# Fitting a helical minibinder to a blue light sensor protein

The surface that the binder covered on its target, a blue light sensor protein from Comamonadaceae, combined a helical stretch, hydrophobic strand residues and several loops, including the C-terminal tail. It offered a largely nonpolar patch bordered by charged side chains and exposed backbone.

Target sequence: MSTPLSFFLYSSRLAPDCDPTEVGNIVKVAREFNASHGITGILVFDGERFTQYIEGPASEVDALVAKLPKDSRHTDFLQLNAGDDLEERRYATWSMGYSDVSLDELDIDLMATIDSDAALNLFTKAVAEIDRL

Starting binder, 89 residues: SIVEEVENFIKEVEQAIKESYELLEEKGGILGPEIKELIENFKKLKKFFERVKEEFKKATTEREIYIAERKLSVHQWLLAILQGEKNSL

A model of the two together, with the target as the first chain:
Amino acid sequence: MSTPLSFFLYSSRLAPDCDPTEVGNIVKVAREFNASHGITGILVFDGERFTQYIEGPASEVDALVAKLPKDSRHTDFLQLNAGDDLEERRYATWSMGYSDVSLDELDIDLMATIDSDAALNLFTKAVAEIDRL
Amino acid sequence: SIVEEVENFIKEVEQAIKESYELLEEKGGILGPEIKELIENFKKLKKFFERVKEEFKKATTEREIYIAERKLSVHQWLLAILQGEKNSL
């Protein structure tokens, strides 16, 4: 009877021709959409690149994952980890956070080169250390 | 200067925090938890503006300035969201 839970972790880059105010619009729309569709997680923006973890009903996560690479507001889309066997949520809500400029707190390049479970653990540890809204 | 502009945003957030505490005193019965959460969100946004202010002070390359400017634009928009939430209470 329970809805299967899936999760997805990815990175991307804000498109060069996208106005930074579009990041704010993305956040507003995402907070409302995710809340109404049972999607929780965290989006981190470092001034140039996004890293996002999402979790929720498998059908909702799958629908987002199908759309995310096609969104023209970002480029360089890269899956870092995914799964469909999540037993309980990691996050109570969907929120946004920020990484420091030089990526000192969140090393996206490292996450792209190591084991996918190690990347998820590194991300989870890093976002526990940053302020979120 | 950009640093002065960021300082003005920080003052705007500080004013919003003050106003939110006044709102908490006035309406804190039923709305207390919502107003307290709003205050915490403004405090977090203040930290975001303070960090980007330091980034502008330390920036020595066009890339560092570009990145800080993109963060600042997002912070400004988040401020508008939180101000809207405050005004709706």

Target V23, V27, F45, M96, Y98 and L133 supplied the nonpolar surface, while target D46, E48 and D131 made the loops acidic. The binder's second helix made most of the contacts, and its first helix mainly met the tail.

All structures and outcomes here were computed rather than measured, with each effect judged by comparing predicted interfaces. Each trial modified the incumbent, meaning the best design so far, and substitutions, always in the binder, were carried forward only where stated.

## Trial 1: L45F

L45F, in the first helix, was computed to be unfavorable. Leucine had made no steady contact, whereas phenylalanine reached target Y98 and L133. However, neighboring binder F48 lost its packing against target D131 and L133, suggesting that the two rings competed for space.

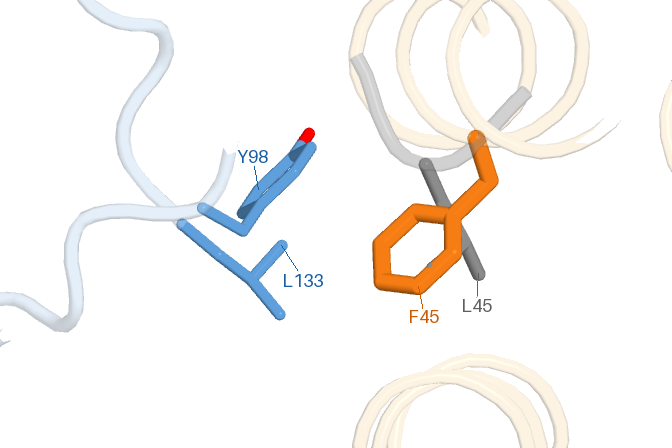
L45F is shown with target Y98 and L133, with the old side chain in gray, the new one in orange and target residues in blue. Throughout, dashed lines are the polar contacts of just the one model drawn; some don't hold up in repeat predictions, and the text doesn't count them.

## Trial 2: L45Y

L45Y was computed to be strongly unfavorable. With tyrosine replacing a leucine that had no lasting target contact, the binder could not be placed confidently. Both aromatic substitutions had now fared poorly, so this position probably had little room for a ring.

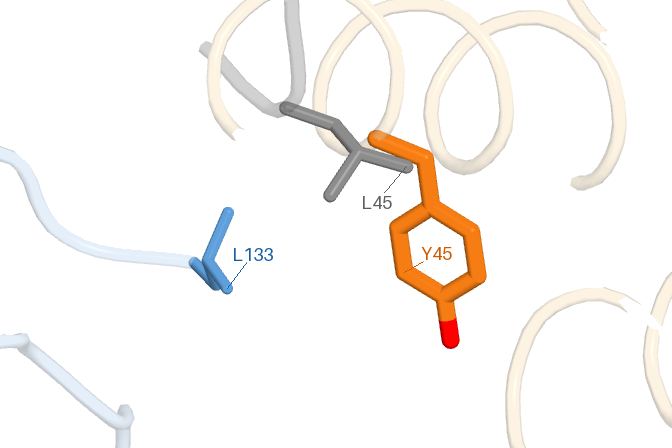
L45Y is shown beside target L133.

## Trial 3: K47E+W77F

The pair K47E+W77F was computed to be unfavorable. Binder K47, in the first helix, had grazed target D131, while W77, in the second, had rested against target G24 and hydrogen-bonded to N25. Glutamate could repel aspartate, and phenylalanine cannot form that hydrogen bond, but the variant had no reliable pose to support either explanation.

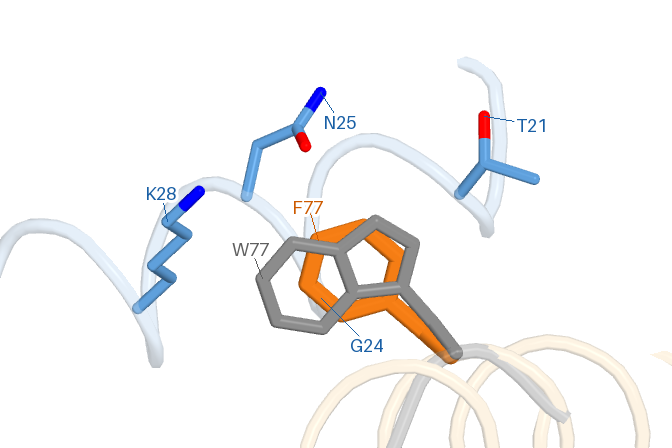
W77F is shown with target T21, G24, N25 and K28, with the variant laid onto the incumbent's pose.

## Trial 4: I67K+W77F

I67K+W77F, both in the second helix, was computed to be neutral. The binder adopted a different pose. Its I67 had packed against target G47, E48 and V101, whereas lysine only brushed D104. The ring at binder position 77 left target G24 and N25 for the hydrophobic V23, F45, F50 and M96. Similar outcomes can thus conceal quite different interfaces.

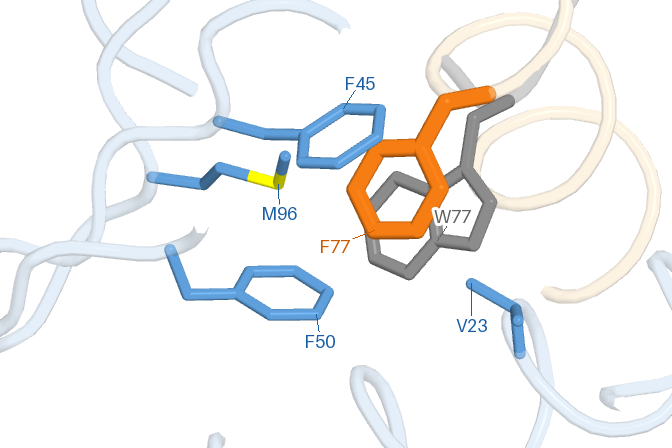
W77F is shown with target V23, F45, F50 and M96, with the old binder laid onto the new pose.

## Trial 5: E55D+R63K

E55D+R63K made no appreciable computed difference. Shortening binder E55 in the first helix removed a close approach to the like-charged target D100, while lysine at 63 in the second helix gave up arginine's salt bridge to target E48. Binder H75 also lost its hydrogen bond to target Y98. These effects may have canceled, or each may have been small.

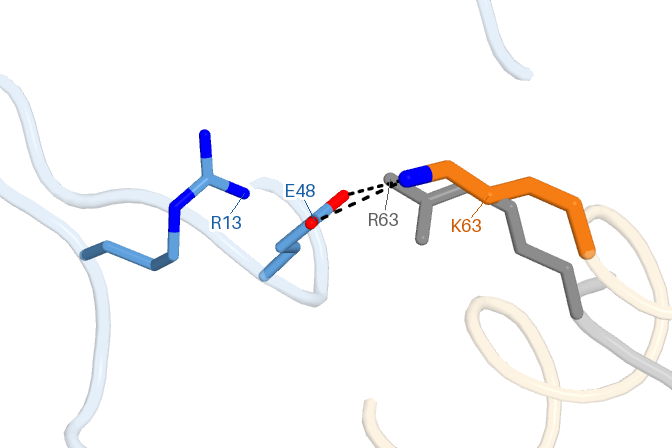
R63K is shown near target R13 and E48.

## Trial 6: I67Y

The computed effect of I67Y was unfavorable. Isoleucine had fitted against target G47, E48 and V101, and the tyrosine variant found no dependable placement. A large, rigid ring may have been hard to accommodate against that loop.

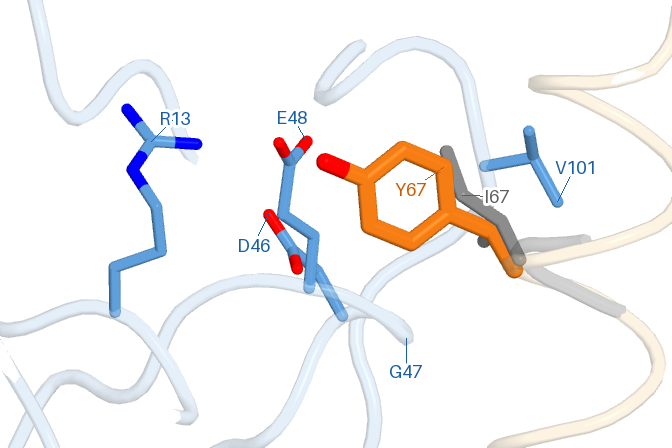
I67Y is shown with target R13, D46, G47, E48 and V101, with the variant laid onto the incumbent's pose.

## Trial 7: K44W+W77Y

Together, K44W+W77Y were computed to be unfavorable. Binder K44, in the first helix, had lain against target R132 and hydrogen-bonded to its backbone, while W77 had engaged target G24 and N25. The new pose was uncertain, so the contacts could not show which substitution was responsible.

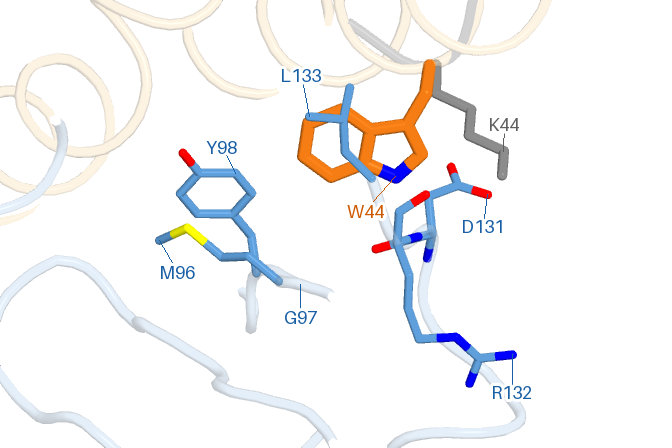
K44W is shown with target M96, G97, Y98, D131, R132 and L133, with the variant laid onto the incumbent's pose.

## Trial 8: K71S

K71S, in the second helix, was computed to be unfavorable. Lysine had stretched along target D46 and G47 and donated a hydrogen bond to the backbone of target S99. Serine was probably too short for either role, although the variant's placement remained unresolved.

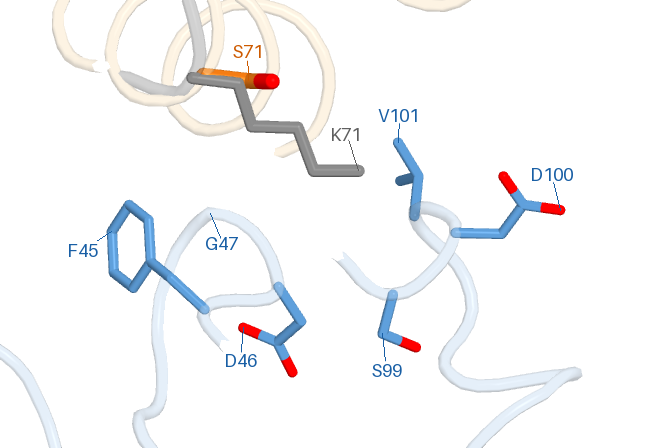
K71S is shown with target F45, D46, G47, S99, D100 and V101, with the variant laid onto the incumbent's pose.

## Trial 9: W77Y+I81Y

W77Y+I81Y was computed to be strongly favorable and replaced the starting design as the incumbent. The pose shifted. Binder Y77 kept the contact with target G24, added V27 and K28, and hydrogen-bonded to target R31 instead of N25. One helical turn along, binder I81 had scarcely reached target K28, but Y81 lay against R31.

Tyrosine offers both a hydroxyl and a flat face, and each suits arginine's planar, charged group. This plausibly explained the gain, although neither substitution was tested alone.

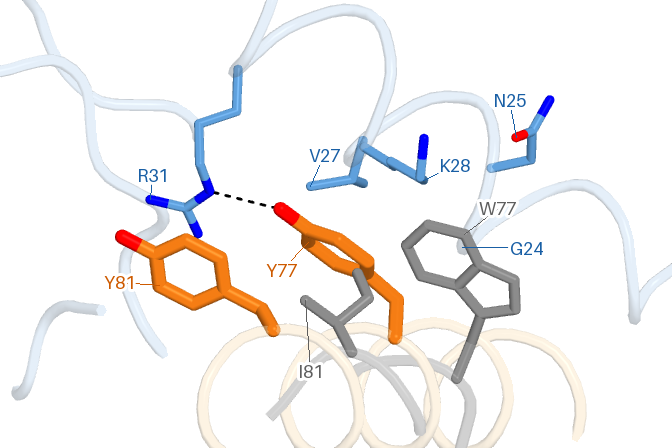
W77Y+I81Y is shown with target G24, N25, V27, K28 and R31.

## Trial 10: R70A

R70A, in the second helix, was computed to be favorable and was carried forward. Arginine had contacted target L14, P20, V23, F45 and G47 and hydrogen-bonded to the backbone of C18. Alanine touched only target P20 and F45, while binder Y66 picked up L14 and the C18 backbone. Burying a large, charged side chain among nonpolar groups is costly, so relief from crowding or desolvation may have outweighed the lost contacts.

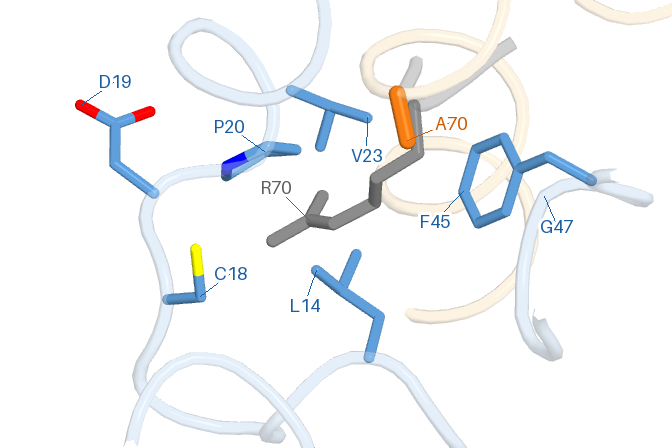
R70A is shown with target L14, C18, D19, P20, V23, F45 and G47.

## Trial 11: R51G+L82A

The computed outcome of R51G+L82A was essentially unchanged. Binder position 51, in the first helix, lost its contact with target D100, and position 82, in the second, lost target L133. Binder L45 now reached L133, perhaps compensating. Neither original contact appeared essential.

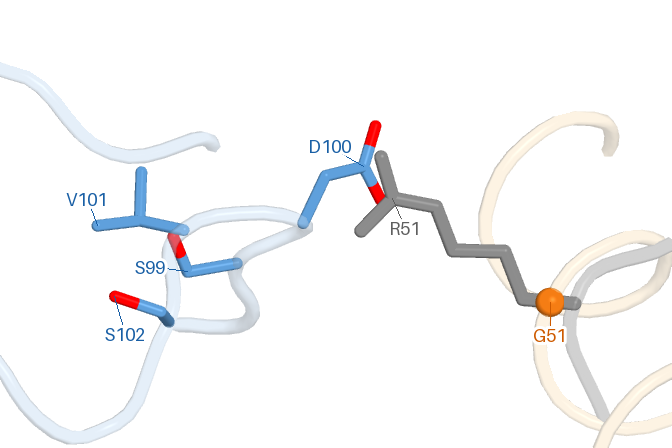
R51G is shown with target S99, D100, V101 and S102.

## Trial 12: Y66I+S73L

Y66I+S73L, both in the second helix, was computed to be strongly unfavorable. Binder Y66 had covered target L14 and P20 and hydrogen-bonded to the backbone of A15 and C18, whereas isoleucine made no consistent contact. Binder S73 had hydrogen-bonded to the backbone of target T21, V23 and G24, whereas leucine merely rested against P20 and T21.

Backbone groups at the start of a helix need polar partners, which leucine cannot supply. That was a plausible cost, but it could not be separated from the loss of tyrosine.

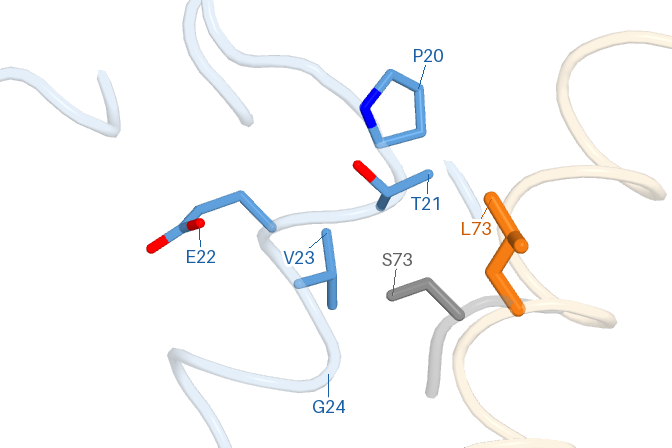
S73L is shown with target P20, T21, E22, V23 and G24.

## Trial 13: R51K+Y81F

R51K+Y81F was computed to be about level with the incumbent. Lysine kept only a glancing version of arginine's contact with target D100. Phenylalanine lay against target R31 as tyrosine had, suggesting that the ring mattered more than the hydroxyl at binder position 81.

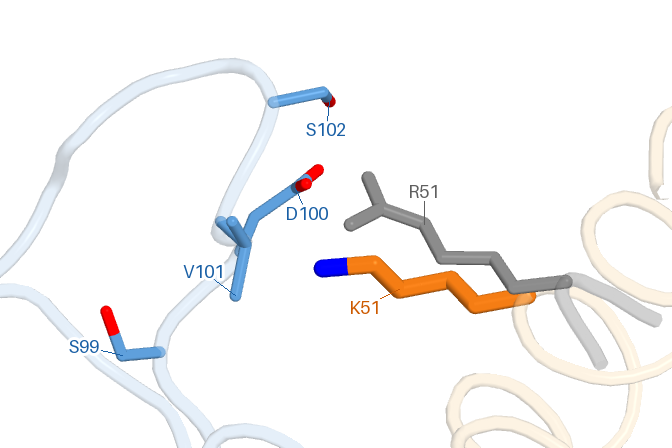
R51K is shown with target S99, D100, V101 and S102.

## Trial 14: Y66W

Y66W was computed to be neutral. Tryptophan retained the packing against target L14 and P20 and added P16, but lost the hydrogen bonds to the backbone of A15 and C18. Those bonds therefore seemed replaceable, perhaps by broader packing or by the new contacts of binder R51 and E55 with target Y98.

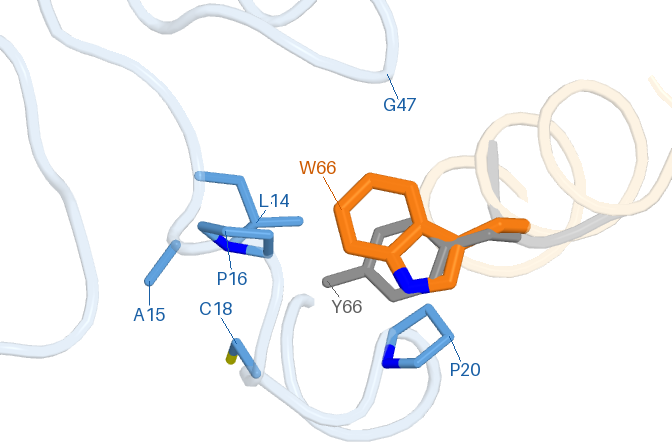
Y66W is shown with target L14, A15, P16, C18, P20 and G47.

## Trial 15: F48L+A70M

For F48L+A70M, the computed result was unfavorable. Leucine at binder position 48, in the first helix, kept target Y98 but lost L133. Methionine at 70 extended beyond alanine's contacts to target L14, V23 and G47, much as arginine had, while binder Y66 lost its hold on target L14 and A15. This fitted a preference for a small residue at 70, although F48L may also have contributed.

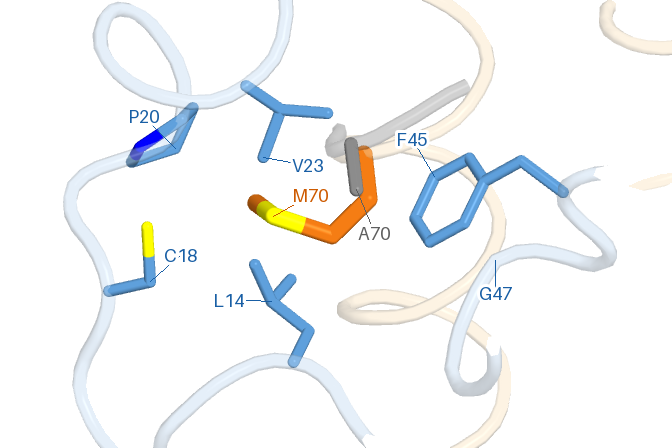
A70M is shown with target L14, C18, P20, V23, F45 and G47.

## Trial 16: Y66R+L82K

Y66R+L82K was computed to be favorable and became the incumbent. Arginine gave up tyrosine's contact with target L14, but packed against P16 and P20 and hydrogen-bonded to the backbone of P16 as well as A15 and C18. Its hydrogen-bond donors are well suited to exposed loop carbonyls. Binder K82 preserved leucine's contact with target L133 while adding a charged tip that water could solvate. Either substitution, or both, could have produced the gain.

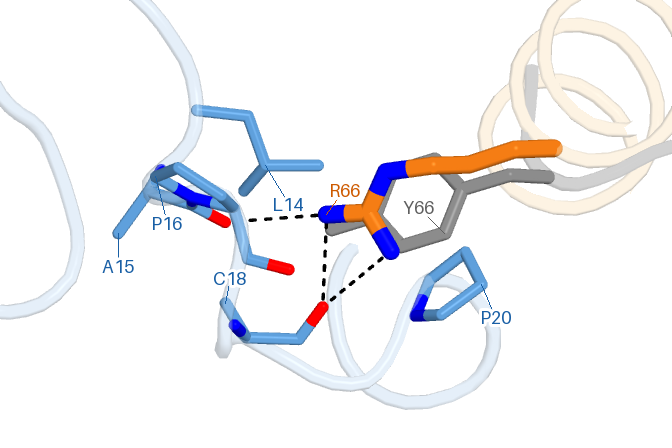
Y66R is shown with target L14, A15, P16, C18 and P20.

## Trial 17: S73N+V74Y

S73N+V74Y was computed to be strongly unfavorable. Asparagine preserved serine's hydrogen bonds to the backbone of target T21, V23 and G24. Next to it, binder V74 had nestled among target V23, V27, F45, M96 and Y98. Tyrosine reached the backbone of target G97 but lost Y98, and binder H75 also lost its hydrogen bond to Y98. Added bulk in the center of the interface was a likely cause, though neither substitution was isolated.

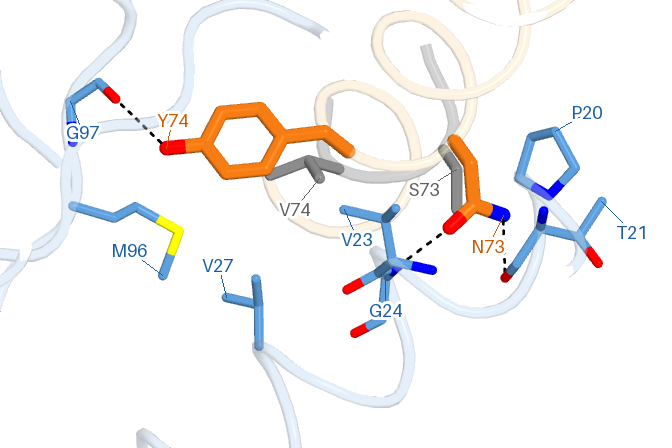
S73N+V74Y is shown with target P20, T21, V23, G24, V27, M96 and G97.

## Trial 18: L78D

The computed effect of L78D, in the second helix, was strongly unfavorable. Leucine had packed against target M96, Y98 and L133, whereas aspartate held no stable contact. The pose shifted, and binder N41, K44 and L45 lost packing against the target's tail. A short, charged side chain was probably a poor match for this nonpolar patch, and new hydrogen bonds from binder R63 did not make up the loss.

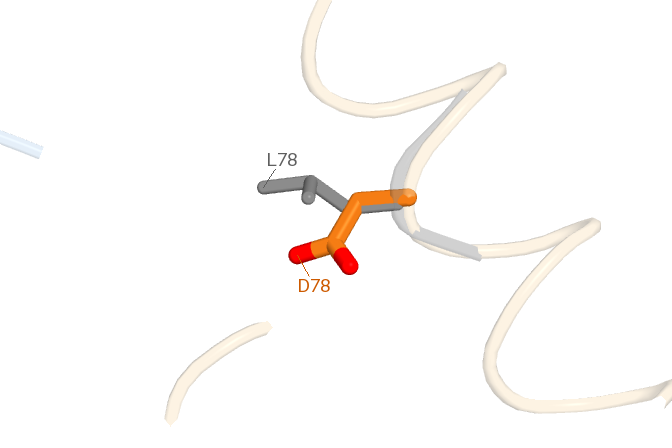
L78D is shown with the old binder laid onto the new pose and no target residue close enough to draw.

## Trial 19: K44E+R63G

K44E+R63G was computed to be unfavorable. Binder K44 had contacted target D131 and L133 and hydrogen-bonded to the backbone of R132. Glutamate instead touched target Y98 and brought a like charge near D131. Glycine at binder position 63 erased the salt bridge to target E48. Both substitutions removed positive charge facing acidic loops, a plausible shared explanation.

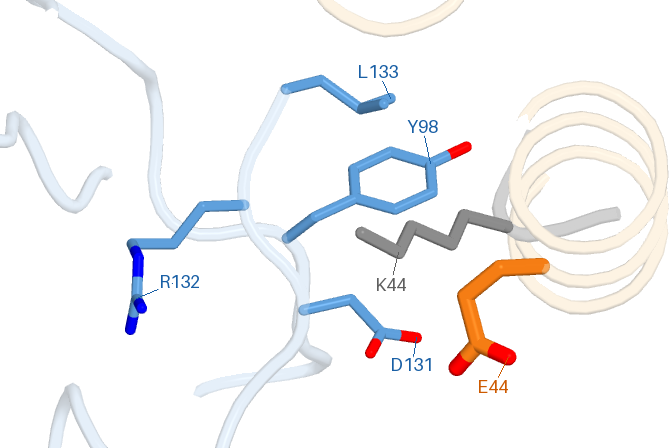
K44E is shown with target Y98, D131, R132 and L133.

## The resulting design and the target's preferences

The best design was the incumbent from trial 16, carrying Y66R+R70A+W77Y+I81Y+L82K. It was computed to be far more favorable than the start, and its interface was predicted with confidence.

Final binder: SIVEEVENFIKEVEQAIKESYELLEEKGGILGPEIKELIENFKKLKKFFERVKEEFKKATTEREIRIAEAKLSVHQYLLAYKQGEKNSL

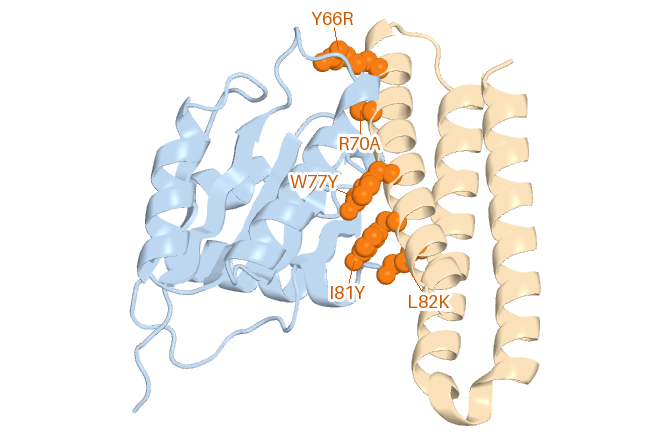
The final complex is shown with the target in pale blue, the binder in pale orange and the side chains that differ from the start as orange spheres.

The predictions favored a second helix with compact nonpolar side chains at its center: binder A70 against target P20 and F45, V74 in the hydrophobic patch, and L78 against target M96, Y98 and L133. Binder F48 and H75 added support at target Y98.

Around this center, they favored polar partners for exposed backbone, with binder R66 at the target's A15 to C18 loop and the small S73 at the start of the target helix. Aromatic rings at binder positions 77 and 81 met target R31, while binder K44, R63 and K71 faced the acidic loops. Several of these preferences rested on paired substitutions, so their individual weights remained uncertain.

The predictions argued against aromatic rings at binder position 45, tyrosine at 67, long side chains at 70, serine at 71 and aspartate at 78. Paired substitutions also cautioned against enlarging binder positions 73 and 74 or stripping positive charge from 44 and 63.